# Shaping a helical minibinder against barstar

The starting design is a 63-residue minibinder that lays two helices against barstar, a barnase inhibitor, here from Actinomycetes.

Target sequence: MELSEREYFAAVGTRPGMYVSRPSFLTLSAFVTGYGECAARHGAGALDGWREWLIARSGKQDSPSIWWALVLDIAFPNGWTDPSDLGPADEAHAVEALFELLDEFLARVNTA

Starting design: MTKKEKKEELNREMGYVYHALVGYLFRKYKGDFKEFNKESDKLFKLFHKIADKLDKIIDKEPN

Co-folded model of the target and the binder:
């Protein structure tokens, strides 16, 4: 039985150190970006609509923000400043939000 | 080392071995992407199962 995208990213979120050597919000965001770029170049489309879904989920209209900034907007509704210098608790919260939102996004694809 | 730190170290070491074996599978199947995916999915599931068992061993250690 083939591993679904949702199952894959749930496992990545559980053990990010297996996939990036220094797990952080930005390194894991880079991992997700690379995954999506590779999929798109090969016609797989695994993360098609991810940014647009995040725009809708964040409540922002016509946002120019890159997709990981939208994740931070959702995770920190009172604001955020520098994703490269989050405190340990905020870093953990941001990473958790990333994978929770991915799971939510991928659940809609699997049920459709 | 704390139990959390031991588990983080475990994930790093498991990642090293896992990706080395993925590289071996990729070379073995040489563009047979379907067969590569089949075997790499098995490896993926096996490694996460092993890591889960090792987490339990770490959890049982004295603090």
């Amino acid at each position: 039985m083939e591993l679904s995208e949702r199952e894959y990213f749930a496992a990545v979120g559980t053990r990010p150190g297996m996939y990036v050597s220094r797990p952080s919000f930005l390194t894991l965001s880079a991992f997700v970006t690379g995954y999506g770029e590779c999929a798109a170049r090969h016609g797989a489309g695994a993360l098609d609509g991810w940014r647009e879904w995040l725009i809708a989920r964040s409540g922002k209209q016509d946002s120019p923000s890159i997709w990981w900034a939208l994740v931070l907007d959702i995770a920190f509704p009172n604001g955020w400043t520098d994703p490269s210098d989050l405190g340990p608790a905020d870093e953990a919260h941001a990473v958790e939000a990333l994978f929770e939102l991915l799971d939510e996004f991928l659940a809609r694809v699997n049920t459709a | 080392m704390t139990k959390k730190e031991k588990k983080e170290e475990l994930n790093r070491e498991m990642g090293y071995v896992y990706h080395a074996l993925v590289g071996y599978l990729f070379r073995k199947y040489k563009g047979d992407f379907k067969e590569f995916n089949k075997e790499s999915d098995k490896l993926f599931k096996l490694f996460h199962k092993i890591a889960d068992k090792l987490d339990k061993i770490i959890d049982k250690e004295p603090n």

The binder's first helix covers target residues Arg15, Gly17, Met18 and Tyr19. Its second runs from the target's N-terminus, past a hydrophobic patch occupied by binder Phe44, to target Arg15, which pairs with binder Asp52 and Asp55.

All structures and mutation effects here come from a computer model's assessment of the interface, not from measurement. Each variant is made from the current lead, initially the starting design, and compared with it.

## 1. H48Y + D55V

H48Y + D55V is predicted to be damaging and is dropped. In the lead, binder His48 rests against target Ala11, Arg15 and Met18 and hydrogen-bonds to target Tyr19, while binder Asp55 forms a salt bridge with Arg15. The variant cannot be placed reliably, so crowding by tyrosine and loss of the charge pair are only possible causes.

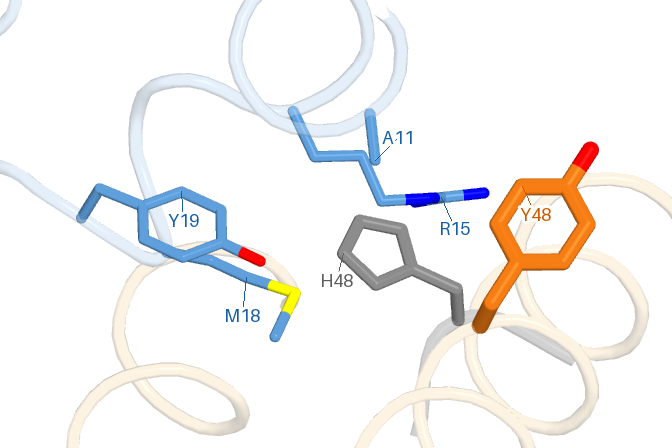
H48Y laid onto the earlier pose, with the old side chain gray, the new one orange, and target Ala11, Arg15, Met18 and Tyr19 blue. Dashes in these pictures mark polar contacts in a single prediction; some don't hold up in repeat predictions, and the text doesn't count them.

## 2. D41F + F44W

With D41F + F44W the modelled interface deteriorates, and the lead stands. Binder Asp41 normally hydrogen-bonds to the backbone of target Leu3, and binder Phe44 nestles among target Leu3, Tyr8, Ala11 and Tyr19. No dependable arrangement emerges for the variant. Phenylalanine cannot supply that hydrogen bond, and tryptophan may be too large for the patch.

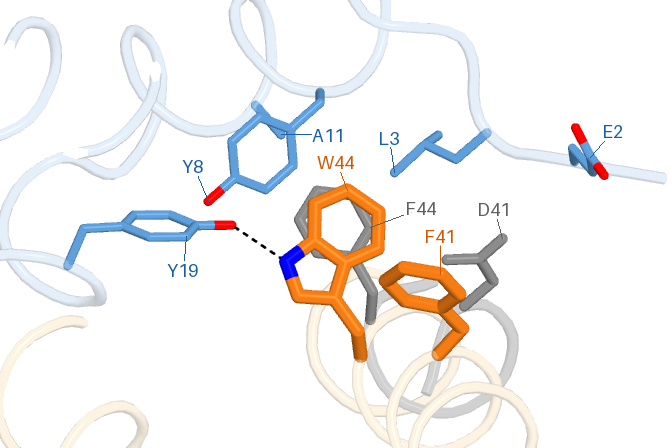
D41F + F44W beside target Glu2, Leu3, Tyr8, Ala11 and Tyr19.

## 3. Y18Q + F44L

The Y18Q + F44L variant is predicted to bind worse and is set aside. It removes the binder rings that cover target Met18 (position 18) and the patch around target Tyr8 (position 44). Its binding geometry is uncertain, but the smaller replacements would plausibly bury less nonpolar surface.

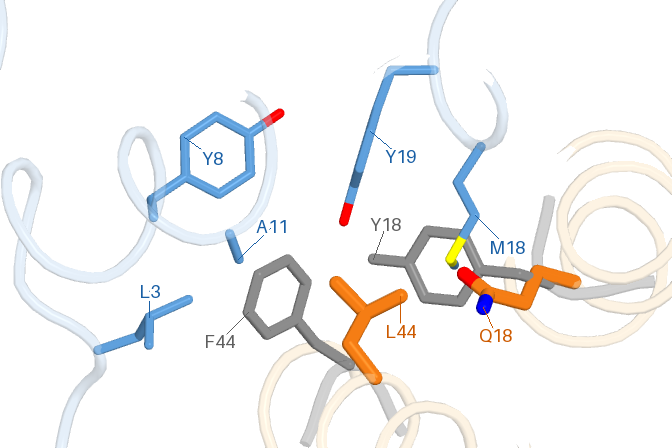
Y18Q + F44L laid onto the earlier pose, with target Leu3, Tyr8, Ala11, Met18 and Tyr19.

## 4. N11H + H48N

N11H + H48N is predicted to be advantageous and becomes the current lead. On the first helix, His11 gives up asparagine's hydrogen bond to target Arg15 but lies against target Met18 as well as Arg15 and Gly17. On the second, Asn48 sheds histidine's packing while keeping the hydrogen bond to target Tyr19.

Nearby, binder Tyr18 moves from target Met18 to Tyr19, and binder Ala51 reaches Met18. Binder His19 and Ala51 lose hydrogen bonds involving backbone atoms. Repacking around Met18 may explain the gain, though neither mutation can be credited alone.

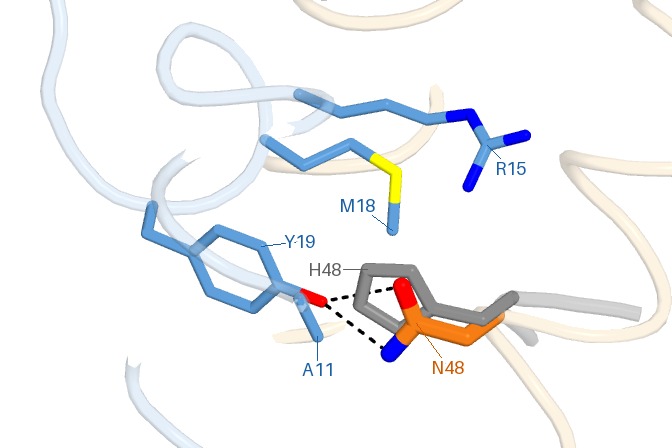
H48N with target Ala11, Arg15, Met18 and Tyr19.

## 5. N37K + K45F

The modelled interface improves with N37K + K45F, and both mutations are carried forward. Binder Phe45 trades lysine's hydrogen bond to the target Met1 backbone for packing against that residue, and stays in contact with target Leu3. Binder position 37, previously without a steady partner, now grazes target Glu2 and Leu3. An aromatic ring plausibly suits the nonpolar side chains of this terminus.

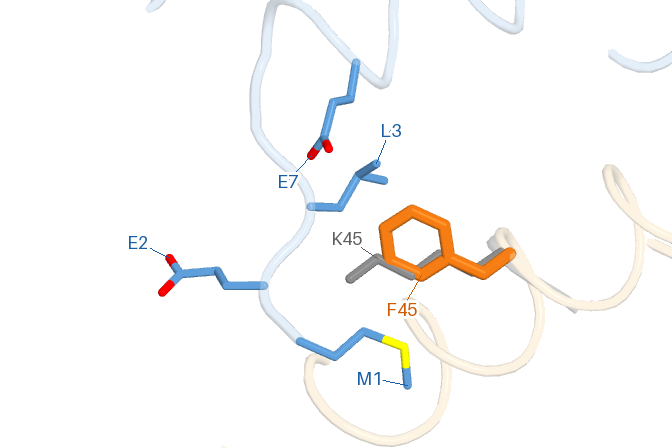
K45F with target Met1, Glu2, Leu3 and Glu7.

## 6. F45V + N48H

F45V + N48H is predicted to bind worse, leaving the lead unchanged. Binder His48 regains its earlier packing and adds a hydrogen bond to target Arg15, but the short Val45 hardly reaches target Met1 and Leu3. Binder His11 also loses target Met18, to which binder Tyr18 returns. Extra contacts at one position need not improve the whole interface.

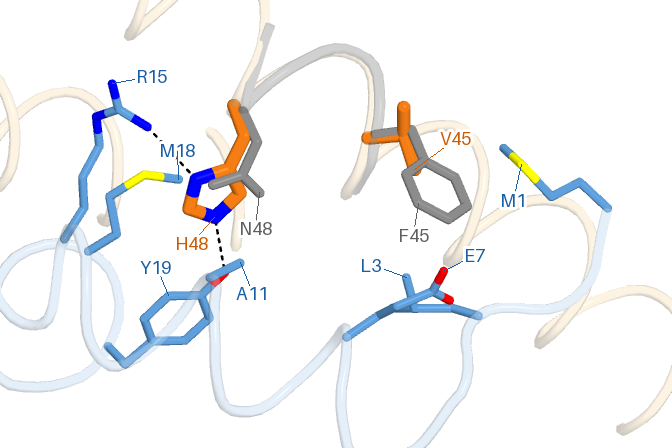
F45V + N48H with target residues including Met1, Leu3, Arg15, Met18 and Tyr19.

## 7. D41Y + A51W

The pair D41Y + A51W is predicted to be severely damaging and is discarded. In the lead, binder Asp41 bonds to the target Leu3 backbone, and the small binder Ala51 sits against target Arg15. Large rings may disrupt either site, although the model settles on no trustworthy complex that could show this.

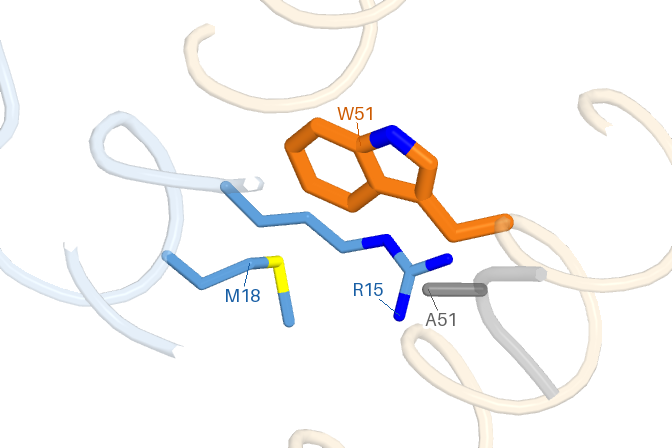
A51W beside target Arg15 and Met18.

## 8. M14R + D55T

After M14R + D55T the modelled interface deteriorates sharply, so neither mutation is kept. Binder Met14 only brushes target Met18 in the lead, whereas binder Asp55 pairs with target Arg15. The variant's placement is unresolved, but adding a positive charge and removing a negative one near an arginine is probably unfavorable.

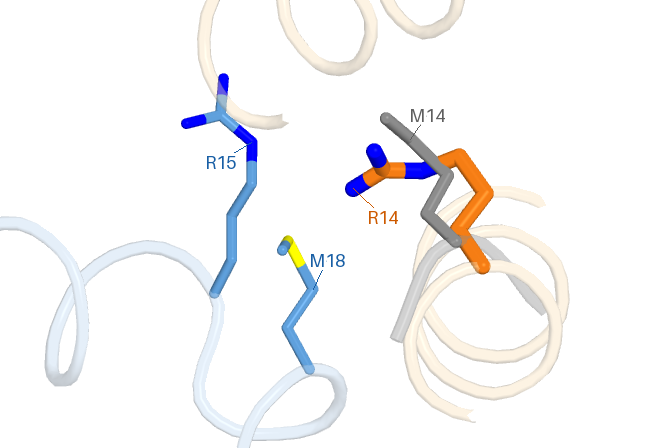
M14R near target Arg15 and Met18.

## 9. H11D + R12Q

H11D + R12Q is predicted to be damaging and is not retained. Binder Asp11 still meets target Arg15 and Gly17 but loses Met18, and forms no salt bridge despite its charge. Binder Gln12 stays peripheral, skimming target Gly17 and now Ser21. Binder Tyr18 and Asn48 both lose their interactions with target Tyr19, which may contribute to the decline.

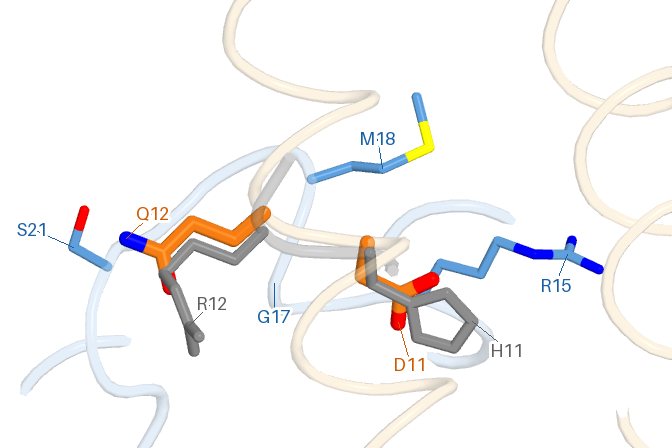
H11D + R12Q with target Arg15, Gly17, Met18 and Ser21.

## 10. F45L + D55Y

The F45L + D55Y variant is predicted to bind much worse, and the lead stays. It removes the binder's ring over target Met1 and Leu3 along with a carboxylate facing target Arg15. With no reliable structure the causes cannot be separated, though neutral tyrosine cannot replace a salt bridge.

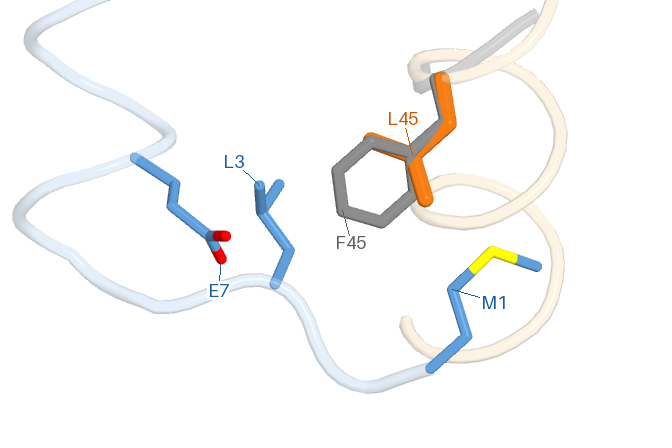
F45L laid onto the earlier pose, with target Met1, Leu3 and Glu7.

## 11. F47V + A51S

F47V + A51S is predicted to be tolerated, but brings no clear gain and is not adopted. Binder Val47 keeps only a trace of phenylalanine's contact with target Met18, while Ser51 lies against target Arg15 as alanine does. Binder His11 loses target Met18, and binder Tyr18 and Asn48 lose their hold on target Tyr19. The contacts do not explain why these losses cost so little.

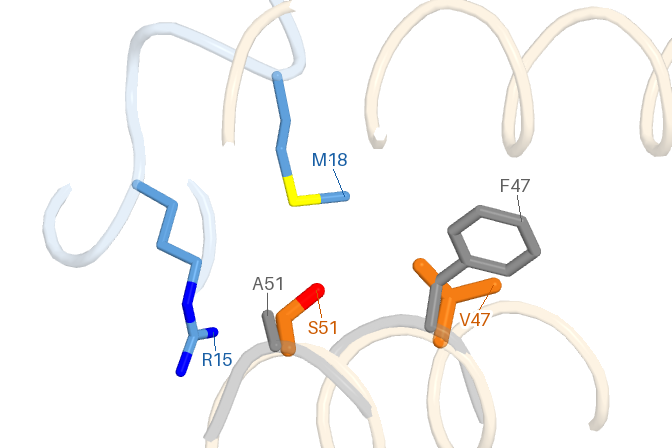
F47V + A51S beside target Arg15 and Met18.

## 12. G15W + D55S

With G15W + D55S the modelled interface deteriorates greatly, and the variant is dropped. Binder Gly15 lies just within reach of target Met18, where there may be little room for tryptophan. Serine at binder position 55 again removes a charged partner of target Arg15. The new contacts cannot be assigned with confidence.

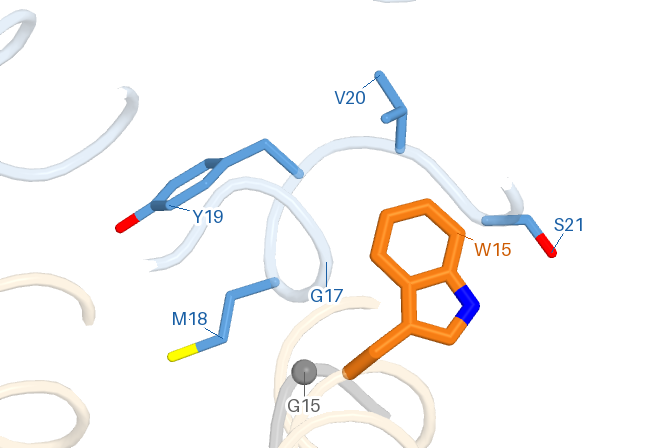
G15W with target Gly17, Met18, Tyr19, Val20 and Ser21.

## 13. D41L + F45V

D41L + F45V is predicted to bind worse and does not replace the lead. Binder Leu41 spreads over target Met1, Glu2 and Leu3 but forfeits the hydrogen bond to the Leu3 backbone. Binder Val45 has no lasting contact where phenylalanine covers Met1 and Leu3. The added packing apparently fails to repay these losses.

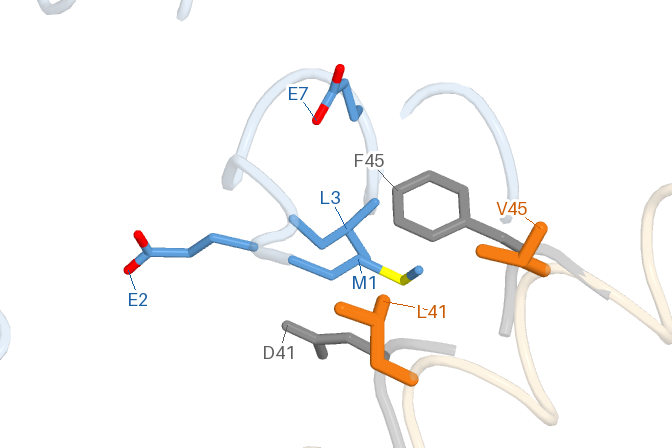
D41L + F45V with target Met1, Glu2, Leu3 and Glu7.

## 14. Y18F + A51E

Y18F + A51E is predicted to be highly damaging and is set aside. In the lead, binder Tyr18 leans on target Tyr19, and binder Ala51 on target Arg15. Glutamate might seem a natural partner for arginine, yet no convincing complex results. Position 51 may need a small residue, although the missing hydroxyl at binder position 18 could also matter.

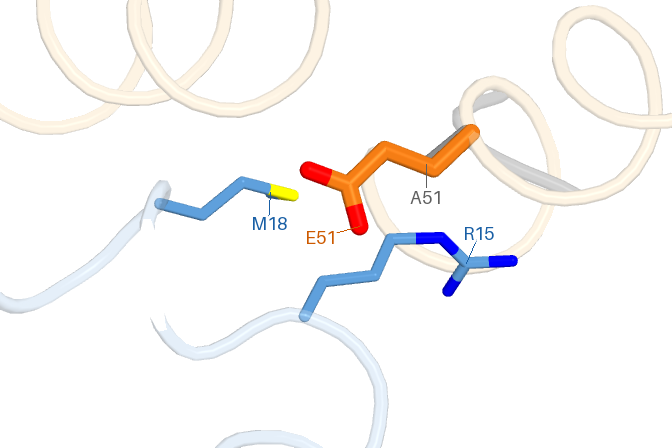
A51E laid onto the earlier pose, with target Arg15 and Met18.

## 15. H19Y + E35K

H19Y + E35K is predicted to bind better and becomes the current lead. The binder's new Tyr19 keeps histidine's packing against the target's own Tyr19 and adds a hydrogen bond to that residue's backbone. Binder position 35 has no steady contact before or after. The new bond is the most visible explanation, but the charge reversal could also help against this acidic target.

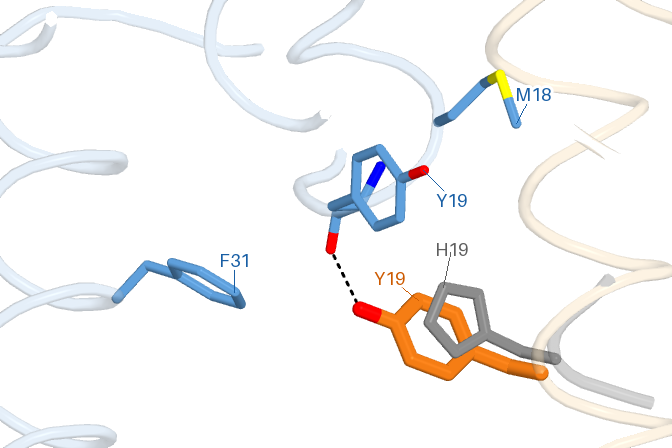
H19Y with target Met18, Tyr19 and Phe31.

## 16. R12S + Y16K

With R12S + Y16K the modelled interface improves, and both mutations join the lead. Binder Ser12, like the arginine before it, only grazes target Gly17. Binder Lys16 loses tyrosine's faint contact with target Ser21. These marginal changes on the first helix do not account for the gain.

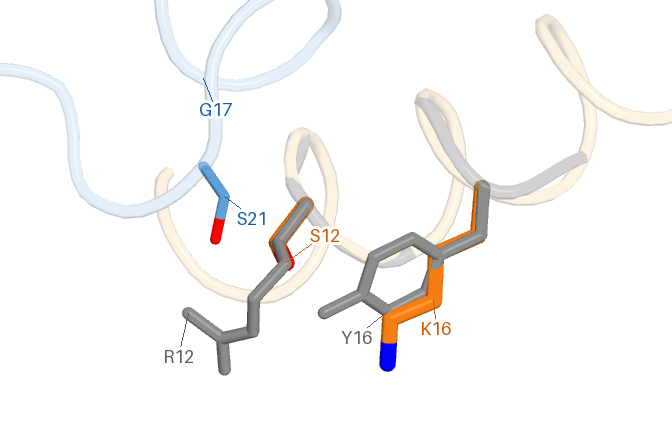
R12S + Y16K near target Gly17 and Ser21.

## 17. F44Q + N48H

F44Q + N48H is predicted to be severely damaging, so the lead stands. Binder Gln44 still touches target Tyr8 and Tyr19 and hydrogen-bonds to the latter, but abandons Leu3 and Ala11. Binder His48 adds packing and hydrogen bonds around target Arg15. Meanwhile binder Phe45 slips off target Glu2 and Leu3, and binder His11 off target Met18. New polar bonds seem a poor exchange for this hydrophobic cover.

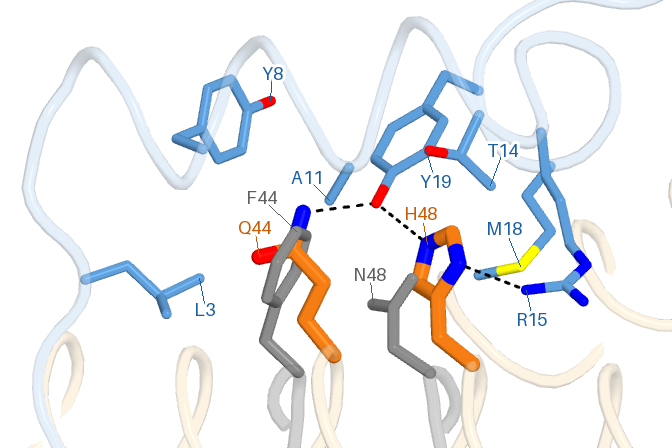
F44Q + N48H with target residues including Leu3, Tyr8, Ala11, Arg15 and Tyr19.

## 18. D41G + F45I

The D41G + F45I variant is predicted to bind far worse and is discarded. Binder Gly41 loses aspartate's grip on target Leu3, while Ile45 keeps Leu3 but lets go of target Met1 and Glu2. The lead's salt bridge from binder Lys37 to Glu2 also disappears. The hold on the N-terminus probably loosens, and glycine may also destabilize the helix.

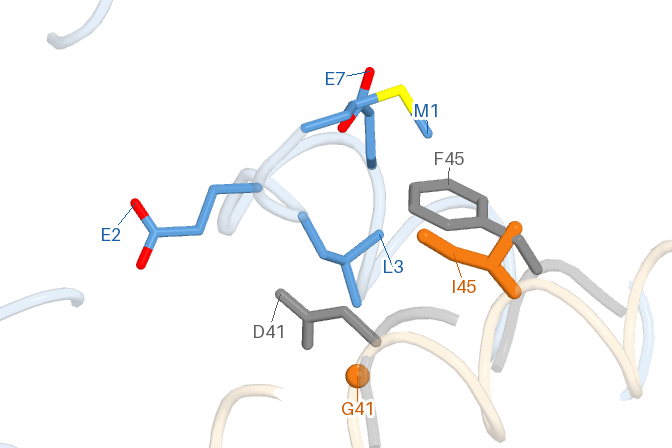
D41G + F45I with target Met1, Glu2, Leu3 and Glu7.

## What barstar wants from a binder

The best design is variant 16, which carries N11H + R12S + Y16K + H19Y + E35K + N37K + K45F + H48N. It is predicted to bind far better than the starting design, through a confidently modelled interface.

Final design: MTKKEKKEELHSEMGKVYYALVGYLFRKYKGDFKKFKKESDKLFFLFNKIADKLDKIIDKEPN

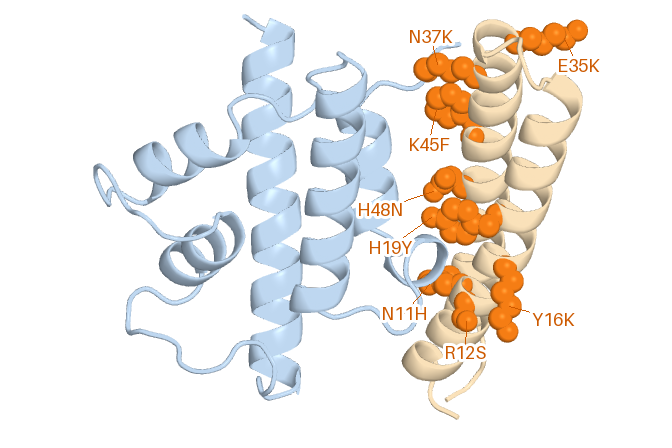
The whole final complex, with the target pale blue, the binder pale orange and side chains that differ from the start as orange spheres.

Because every variant changes two residues, preferences at single positions remain inferences. The predictions favor phenylalanine at binder position 44, against target Leu3, Tyr8, Ala11 and Tyr19, and again at 45, across the target's N-terminus. Polar groups secure the same region, with binder Asp41 bonding to the target Leu3 backbone and binder Lys37 pairing with target Glu2.

Around target Arg15, the favored designs keep binder Asp52 and Asp55 and a small residue at 51. Asp52 is never varied, but every variant lacking Asp55 fares worse and has no reliable placement. Along target Gly17 to Tyr19, the predictions favor binder His11, tyrosines at 18 and 19, and a compact, hydrogen-bonding Asn48. Binder Met14 and Phe47 cover target Met18, though valine at 47 is tolerated alongside serine at 51.

The predictions argue against replacing the binder's aspartates at 41 or 55, exchanging Phe44 for a larger, smaller or polar residue, substituting an aliphatic side chain for Phe45, or putting a long or bulky one at 51.